Changes to an antibody Fv against an AlpA family phage regulatory protein

The target was an AlpA family phage regulatory protein, with this sequence: MNINDNYMSWDEVCVVVGRCKSTVWRWVDKGAFPKPKRRQVDGLFIGFNRKEVEYYCRTGENPNLAEPKVK

The starting design was an antibody Fv: VH: EVQLVESGGGLVQPGGSLRLSCAASGFTFSNKPMNWVRQAPGKGLEWVGEIKSWMKEYTTHYAESVKGRFTISRDDSKNSLYLQMNSLKTEDTAVYYCAYFRAGNSGSRNENDGEAPWGQGTTVTVSS VL: DIVMTQTPLSLSVTPGQPASISCKSSQSLLLGGVYTFLNWVLQKPGQSPQRLIYEVSKRASGVPDRFSGSGSGTDFTLKISRVEAEDVGVYYCMQLYELKTFGQGTKLEIK

This is the structural model for those sequences.
């Protein structure tokens, strides 16, 4: 299994979704786009899960959206 | 509670127009793609079309049977979905539902919050 | 367009007996080897549709565990282990892979 094939960089994501990094970051912050994976010990950026980004590209939704907190 | 409530149905002559509304509550409407589905009397369910959220720039798609005649829109500030139906035909007679469809939810396993139940529908009758 | 074919189209079952409904898609509903875009919907007599199963096998909230879904790729099955009177209605499979398409529906009746 190739680890690099499982994860996308910021640059790859921005190309695929056609938006700049700051826009995608806002999507992540609002829960609208899948969160990138980070190394647990120090938070080092690993990348975006390629299959989750593919799901977003097809559906326009975060596959990991658990629950909206509605009032 | 999560709700979808359709309205605006009625009786209209062939060639006429009608606008349906769908009011959403109890979930975050603005980031959900939304759908219209219809069911002719005694028939099965038929997908009519969809509108994506702001994240996909509100792109719309339609079934071939309604393309060019129906227009889907949404107003996220009012949590509302709309279906403008023009050049209506007798074949458009049906109960119309708004719906949110989600194929999978792999977040915290076994969570399905944000799922909207189907509404009661609104009846459109196209008849001379 | 993805065509969804259900068999049988009608089913009459004695209470307490199992029921099985097949749904076949004209192309694979699997995305990225992970996500399968297949749901099941139930419409009871005189009611609006209700979601029954999502992502092949995941029961919607409030759906009894006598309902189970299985399958992969293009071949899917909904099973009811012991049919009850309240299970009467029309069952639809639905693909969400490319646009949306419902199967023709399977009417379940009690003998």

All structures and outcomes here were computed, and none was confirmed by experiment. Numbering is sequential along each chain, and the binder's chains are called VH and VL.

At the start, VL lay against a target helix: VL L31, V34, Y35, F37 and Y97 together covered target K51, E54, Y55, R58 and T59. In CDR-H2, VH W54, M55 and K56 met target W27, A32, Y56, C57 and G60, while VH E57 paired with target R19. VH P33, Y100 and R102 gathered around E61 in a target loop. Each mutant was made from, and compared with, the best design so far, called the working design.

1. For VH T28L, the predicted verdict was a roughly equivalent binder. Neither threonine nor leucine at this CDR-H1 position kept a steady contact with the target, so the extra hydrophobic surface apparently went unused. Threonine stayed.

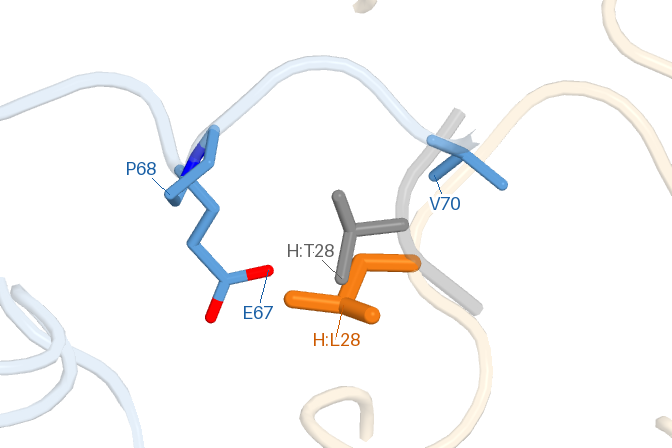
VH T28L is shown near target E67, P68 and V70, with the old side chain gray, the new one orange and target residues blue. Throughout, dashed lines are the polar contacts of just the one model drawn; the description keeps to bonds found in a majority of the models.

2. VL Y35I, it seemed, left predicted affinity far lower. The tyrosine in CDR-L1 had rested against target K51, Y55 and P63, whereas the isoleucine mutant could not be placed reliably on the target. A short, branched side chain probably could not span the surface that the ring covered.

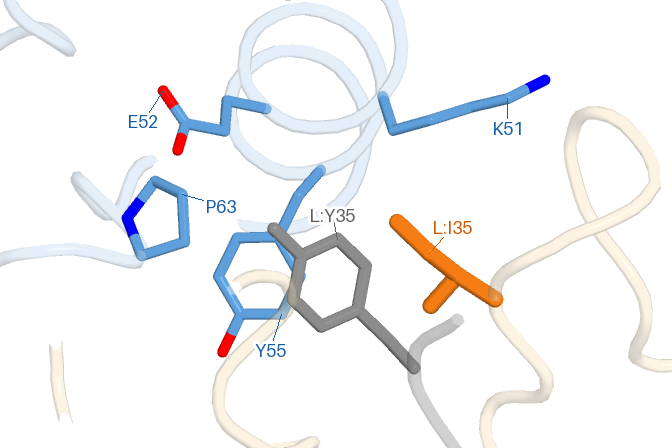
VL Y35I is shown with target K51, E52, Y55 and P63.

3. When VH W54Y was examined, modelled binding was enhanced. Tryptophan had leaned on target W27, while tyrosine only grazed target R19, W27 and K30. A smaller, more polar ring may have suited this partly charged patch, but the contacts did not explain the gain. This mutant became the working design.

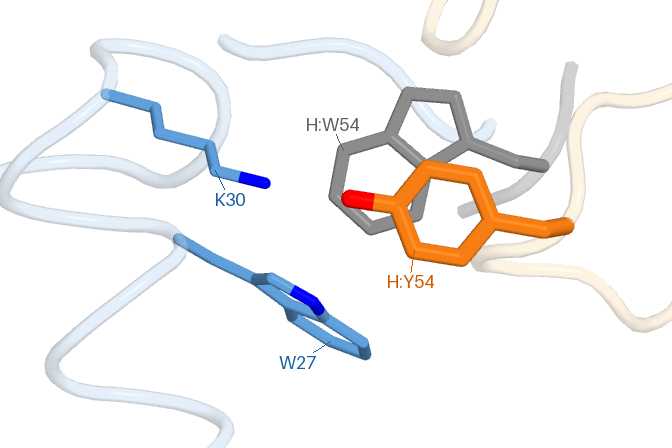
VH W54Y is shown with target W27 and K30.

4. VH R102Y, N105T and G107R together were computed as a large regression from the working design. In CDR-H3, position 102 touched the target only lightly before and after, position 105 lost its packing against target L65, and the arginine at 107 found no steady partner. The pose also shifted, and no single change could be blamed.

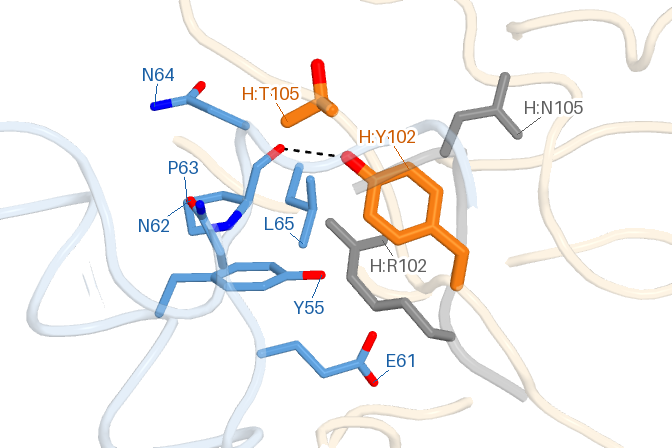
VH R102Y and N105T are shown with target Y55 and E61 through L65.

5. According to the prediction, VH F101L made the binder better at holding the target. Phenylalanine had made no lasting contact, and leucine merely brushed target E61. The benefit may have been indirect, perhaps through the seating of its CDR-H3 neighbours VH Y100 and R102. The change was carried forward.

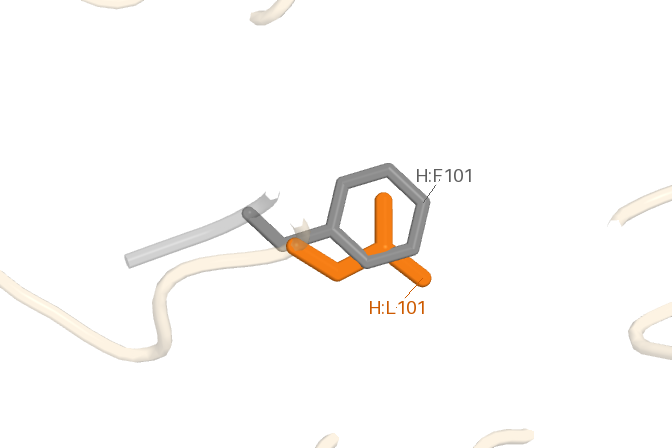
VH F101L is shown with no target residue close enough to be drawn.

6. The computed verdict on VH M55P was a greatly impaired binder. Methionine had nestled among target W27, A32 and Y56, with a backbone hydrogen bond to Y56. Proline kept only the W27 contact, and VL Y35 parted from target P63. Proline's short reach and rigid backbone, which lacks an amide hydrogen, could both have mattered.

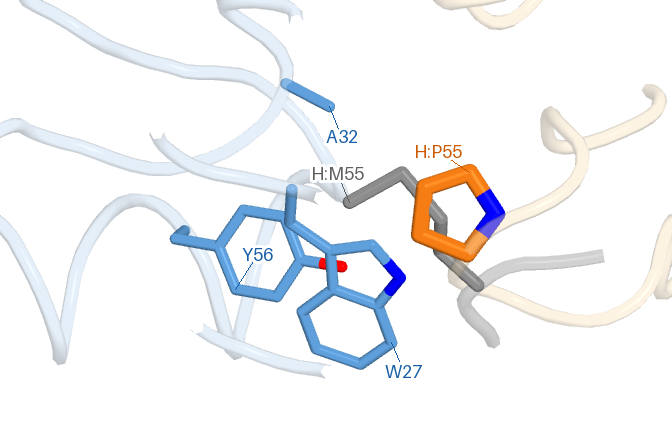
VH M55P is shown with target W27, A32 and Y56.

7. VH M55L appeared to leave predicted affinity lower. Leucine preserved the packing against target W27 and A32 and the backbone hydrogen bond to target Y56, but no longer packed against that tyrosine. This suggested that methionine's longer, flexible side chain contributed something beyond the backbone bond.

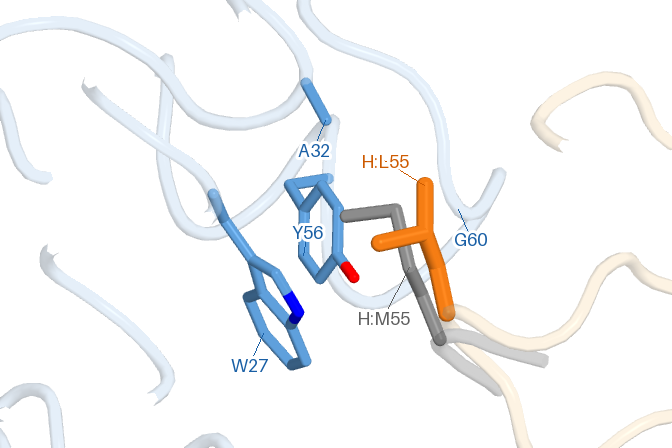
VH M55L is shown with target W27, A32, Y56 and G60.

8. VL L31R was examined next, and modelled binding was greatly diminished. Leucine had lain against target E54 and R58, and the mutant had no dependable pose. Charged side chains have hydrocarbon stems on which a leucine can rest, whereas an arginine here may have been repelled by target R58.

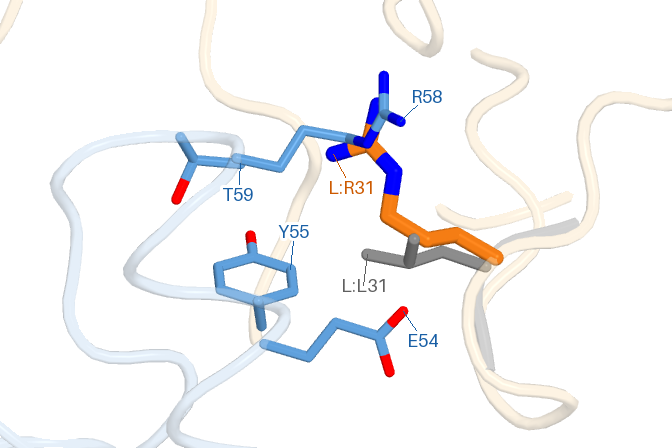
VL L31R is laid onto the earlier design's pose beside target E54, Y55, R58 and T59.

9. VH K56F came out as a large predicted step back from the working design. Lysine had hydrogen-bonded to the backbone of target C57; phenylalanine packed against target Y56, C57 and G60 without that bond. Elsewhere, VH M55 gained a backbone bond to target R19 but lost its packing on Y56. Target E61 gained backbone bonds from VH A103 and G104 but lost VH P33 packing and the VH Y100 hydrogen bond. The new contacts apparently did not repay the losses.

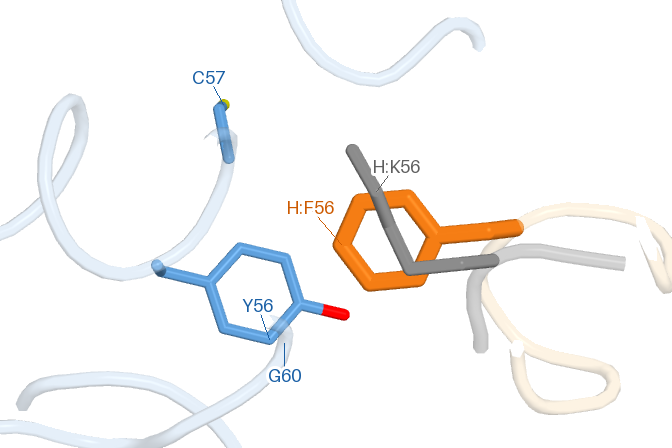
VH K56F is shown with target Y56, C57 and G60.

10. In the prediction, VH T28V, VH G107F and VL G32S together gave the binder a better hold on the target. VH V28 packed against target E67 and made a backbone hydrogen bond to it, where threonine had been idle. VH F107 lay on target L65 and E67, where glycine had only skimmed N64. VL S32 exchanged glycine's backbone bond to target K51 for packing there and a hydrogen bond to target E54. New links also joined VH K32 to target E67, VH M55 to target R19 and VH R102 to target P63, while VL L31 left target E54. A wider grip on the target loop plausibly helped, though no change was isolated. All three entered the working design.

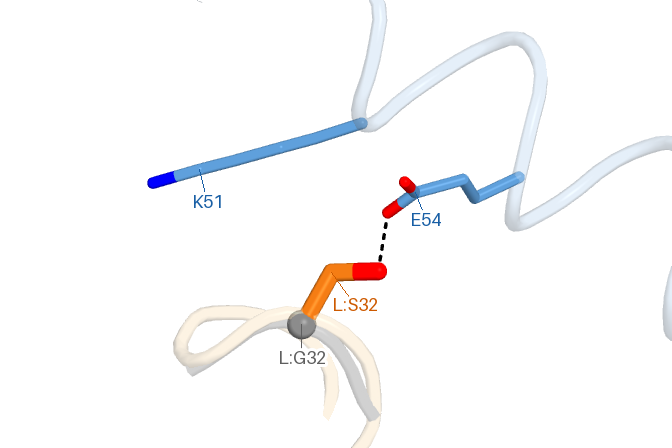
VL G32S is shown with target K51 and E54.

11. For VH P33H, VH K52R and VL Y97L, the predicted verdict was a much poorer binder. Packing at VH position 33 moved from target E61 to G60, and the hydrogen bond from VH position 52 moved from the backbone of target T59 to that of R58. VL L97 retained tyrosine's contacts with target R58. Farther away, VH V28 let go of target E67 and VH M55 of target R19, suggesting a disturbance that spread. Its source could not be singled out.

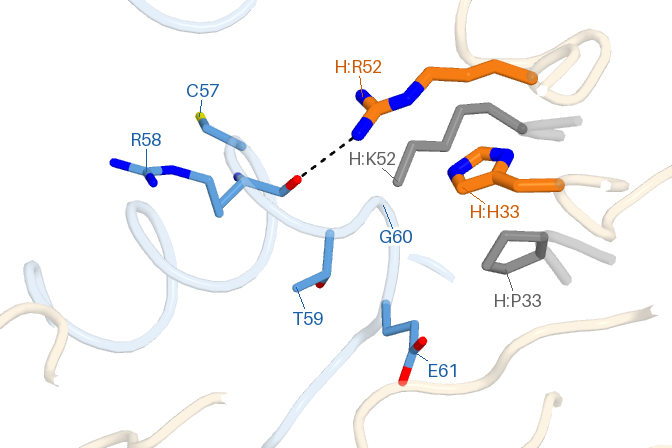
VH P33H and K52R are shown with target C57 through E61.

12. It seemed that VH K52H, VH R102E and VL Y97E left computed affinity far lower. VH K52 had bonded to the backbone of target T59, and VL Y97 had held target R58. VH R102 had formed a salt bridge with target E61 and bonded to the backbone of N62 and P63. No trustworthy pose emerged for the mutant. Placing a negative charge beside target E61 was one plausible cause, but it was not tested alone.

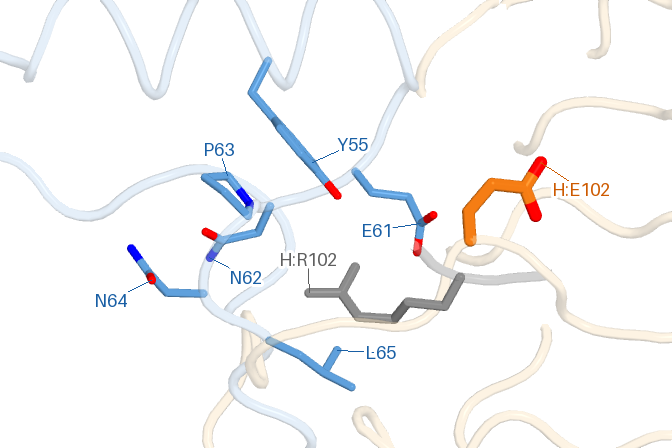
VH R102E is laid onto the earlier design's pose beside target Y55 and E61 through L65.

13. With VL S32R, predicted binding was sharply diminished. Arginine formed a salt bridge with target E54, to which serine had hydrogen-bonded, but gave up the packing against target K51. Since glycine and serine had both served here, the site probably preferred a small residue to a long, positive one next to that lysine.

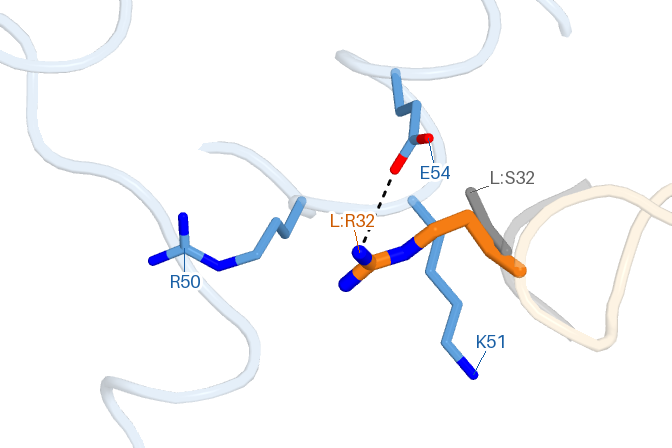
VL S32R is shown with target R50, K51 and E54.

14. VH Y54Q was a modelled regression from the working design. Tyrosine's light contacts with target R19, W27 and K30 gave way to nothing steady, and hydrogen bonds from VH M55 to target R19 and from VH N105 to target L65 disappeared. With tryptophan also ranking below tyrosine, a medium-sized ring may have positioned CDR-H2 best.

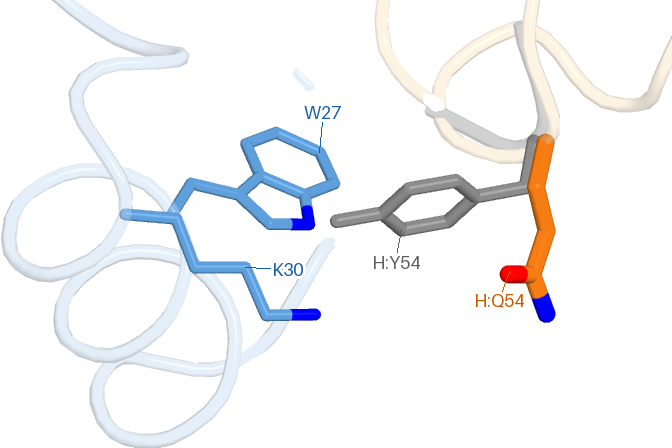
VH Y54Q is shown with target W27 and K30.

15. According to the prediction, VL Y35K made the binder far worse at holding the target. Tyrosine had covered target K51, Y55 and P63, and the lysine mutant settled into no convincing pose. Repulsion from target K51 was possible, but the similar result with uncharged isoleucine pointed to loss of the ring as the shared cause.

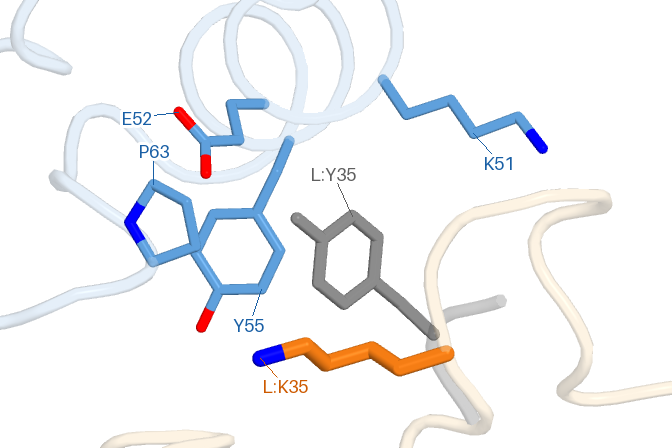
VL Y35K is laid onto the earlier design's pose beside target K51, E52, Y55 and P63.

16. VH M55P, tried again on the newer working design, was predicted to give an impaired binder. Proline again touched only target W27, surrendering the packing against target A32 and Y56 and the backbone bonds to R19 and Y56. The setback was milder than before, but its likely cause was the same.

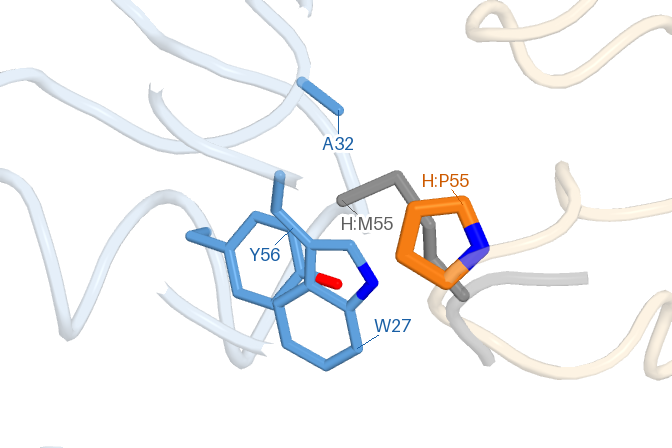
VH M55P is shown beside target W27, A32 and Y56.

17. VL L31I, F37A and E98H appeared to leave expected affinity much lower. VL L31 had rested on target R58, VL F37 had covered target Y55 and T59, and VL E98 had just reached target R58. The mutant's placement was uncertain. Removing the phenylalanine ring could have left a gap, although the three effects could not be separated.

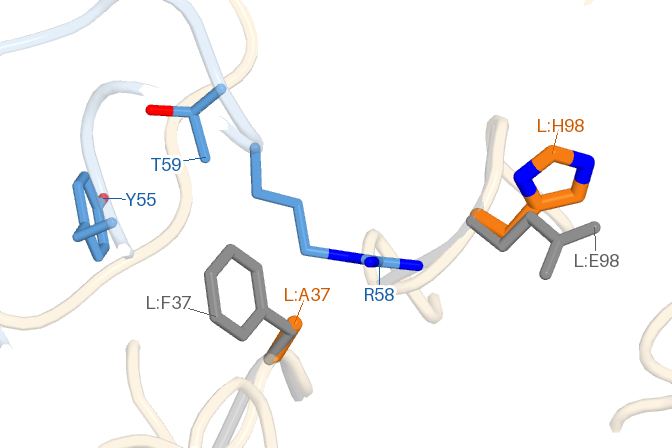
VL E98H and F37A are laid onto the earlier design's pose beside target Y55, R58 and T59.

18. VH E57A registered as essentially no predicted change from the working design. Glutamate had packed against target R19 and formed a salt bridge with it, while alanine hardly reached it. Backbone bonds from VH V28 to target E67 and from VH M55 to target R19 also vanished. The contacts did not explain this tolerance, though a salt bridge often gains little over leaving both charges in water. Glutamate stayed.

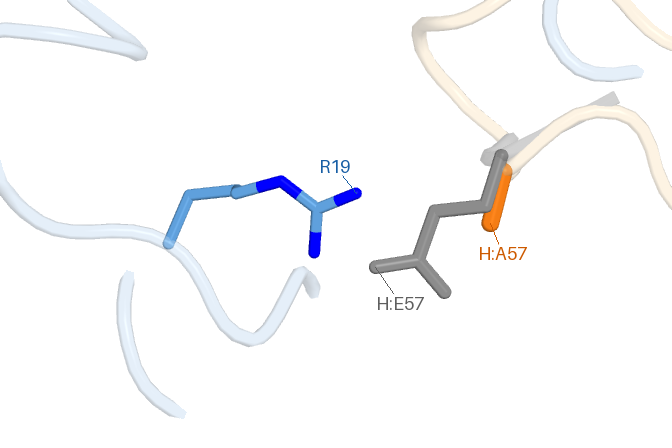
VH E57A is shown with target R19.

The best design overall was mutant 10, which carried VH T28V, W54Y, F101L and G107F with VL G32S. Its interface was modelled with confidence, and its predicted binding was far better than that of the start.

Its sequence was: VH: EVQLVESGGGLVQPGGSLRLSCAASGFVFSNKPMNWVRQAPGKGLEWVGEIKSYMKEYTTHYAESVKGRFTISRDDSKNSLYLQMNSLKTEDTAVYYCAYLRAGNSFSRNENDGEAPWGQGTTVTVSS VL: DIVMTQTPLSLSVTPGQPASISCKSSQSLLLSGVYTFLNWVLQKPGQSPQRLIYEVSKRASGVPDRFSGSGSGTDFTLKISRVEAEDVGVYYCMQLYELKTFGQGTKLEIK

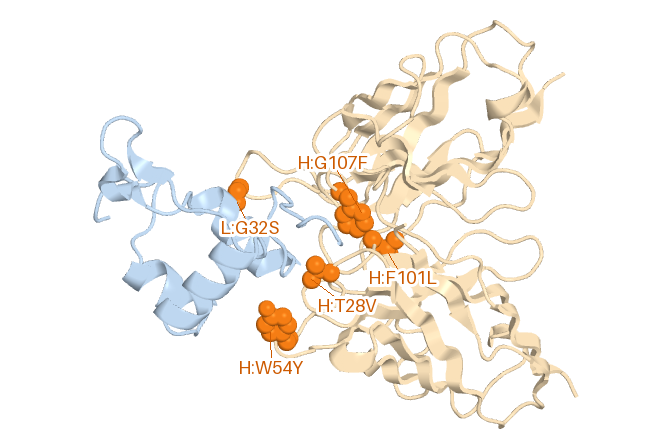
The whole final complex is shown with the target pale blue, the binder pale orange and the side chains that differ from the start as orange spheres.

Against this target, the predictions favored an aromatic and hydrophobic VL surface on the helix bearing K51, Y55 and R58. That meant tyrosine at VL 35, leucine at VL 31, a small residue at VL 32 and, less certainly, phenylalanine at VL 37. In VH, they favored tyrosine at 54, methionine at 55 to reach target W27, A32 and Y56, lysine at 56 to bond to the backbone of target C57, and leucine over phenylalanine at 101. Evidence from combined changes alone supported arginine at VH 102 facing target E61, along with valine at VH 28 and phenylalanine at VH 107 on the target's L65 to E67 stretch. The salt bridge from VH E57 appeared dispensable. The predictions disfavored proline at VH 55, phenylalanine at VH 56, loss of the ring at VL 35, and long, positive side chains at VL 31, 32 or 35, where the target already presented K51 and R58.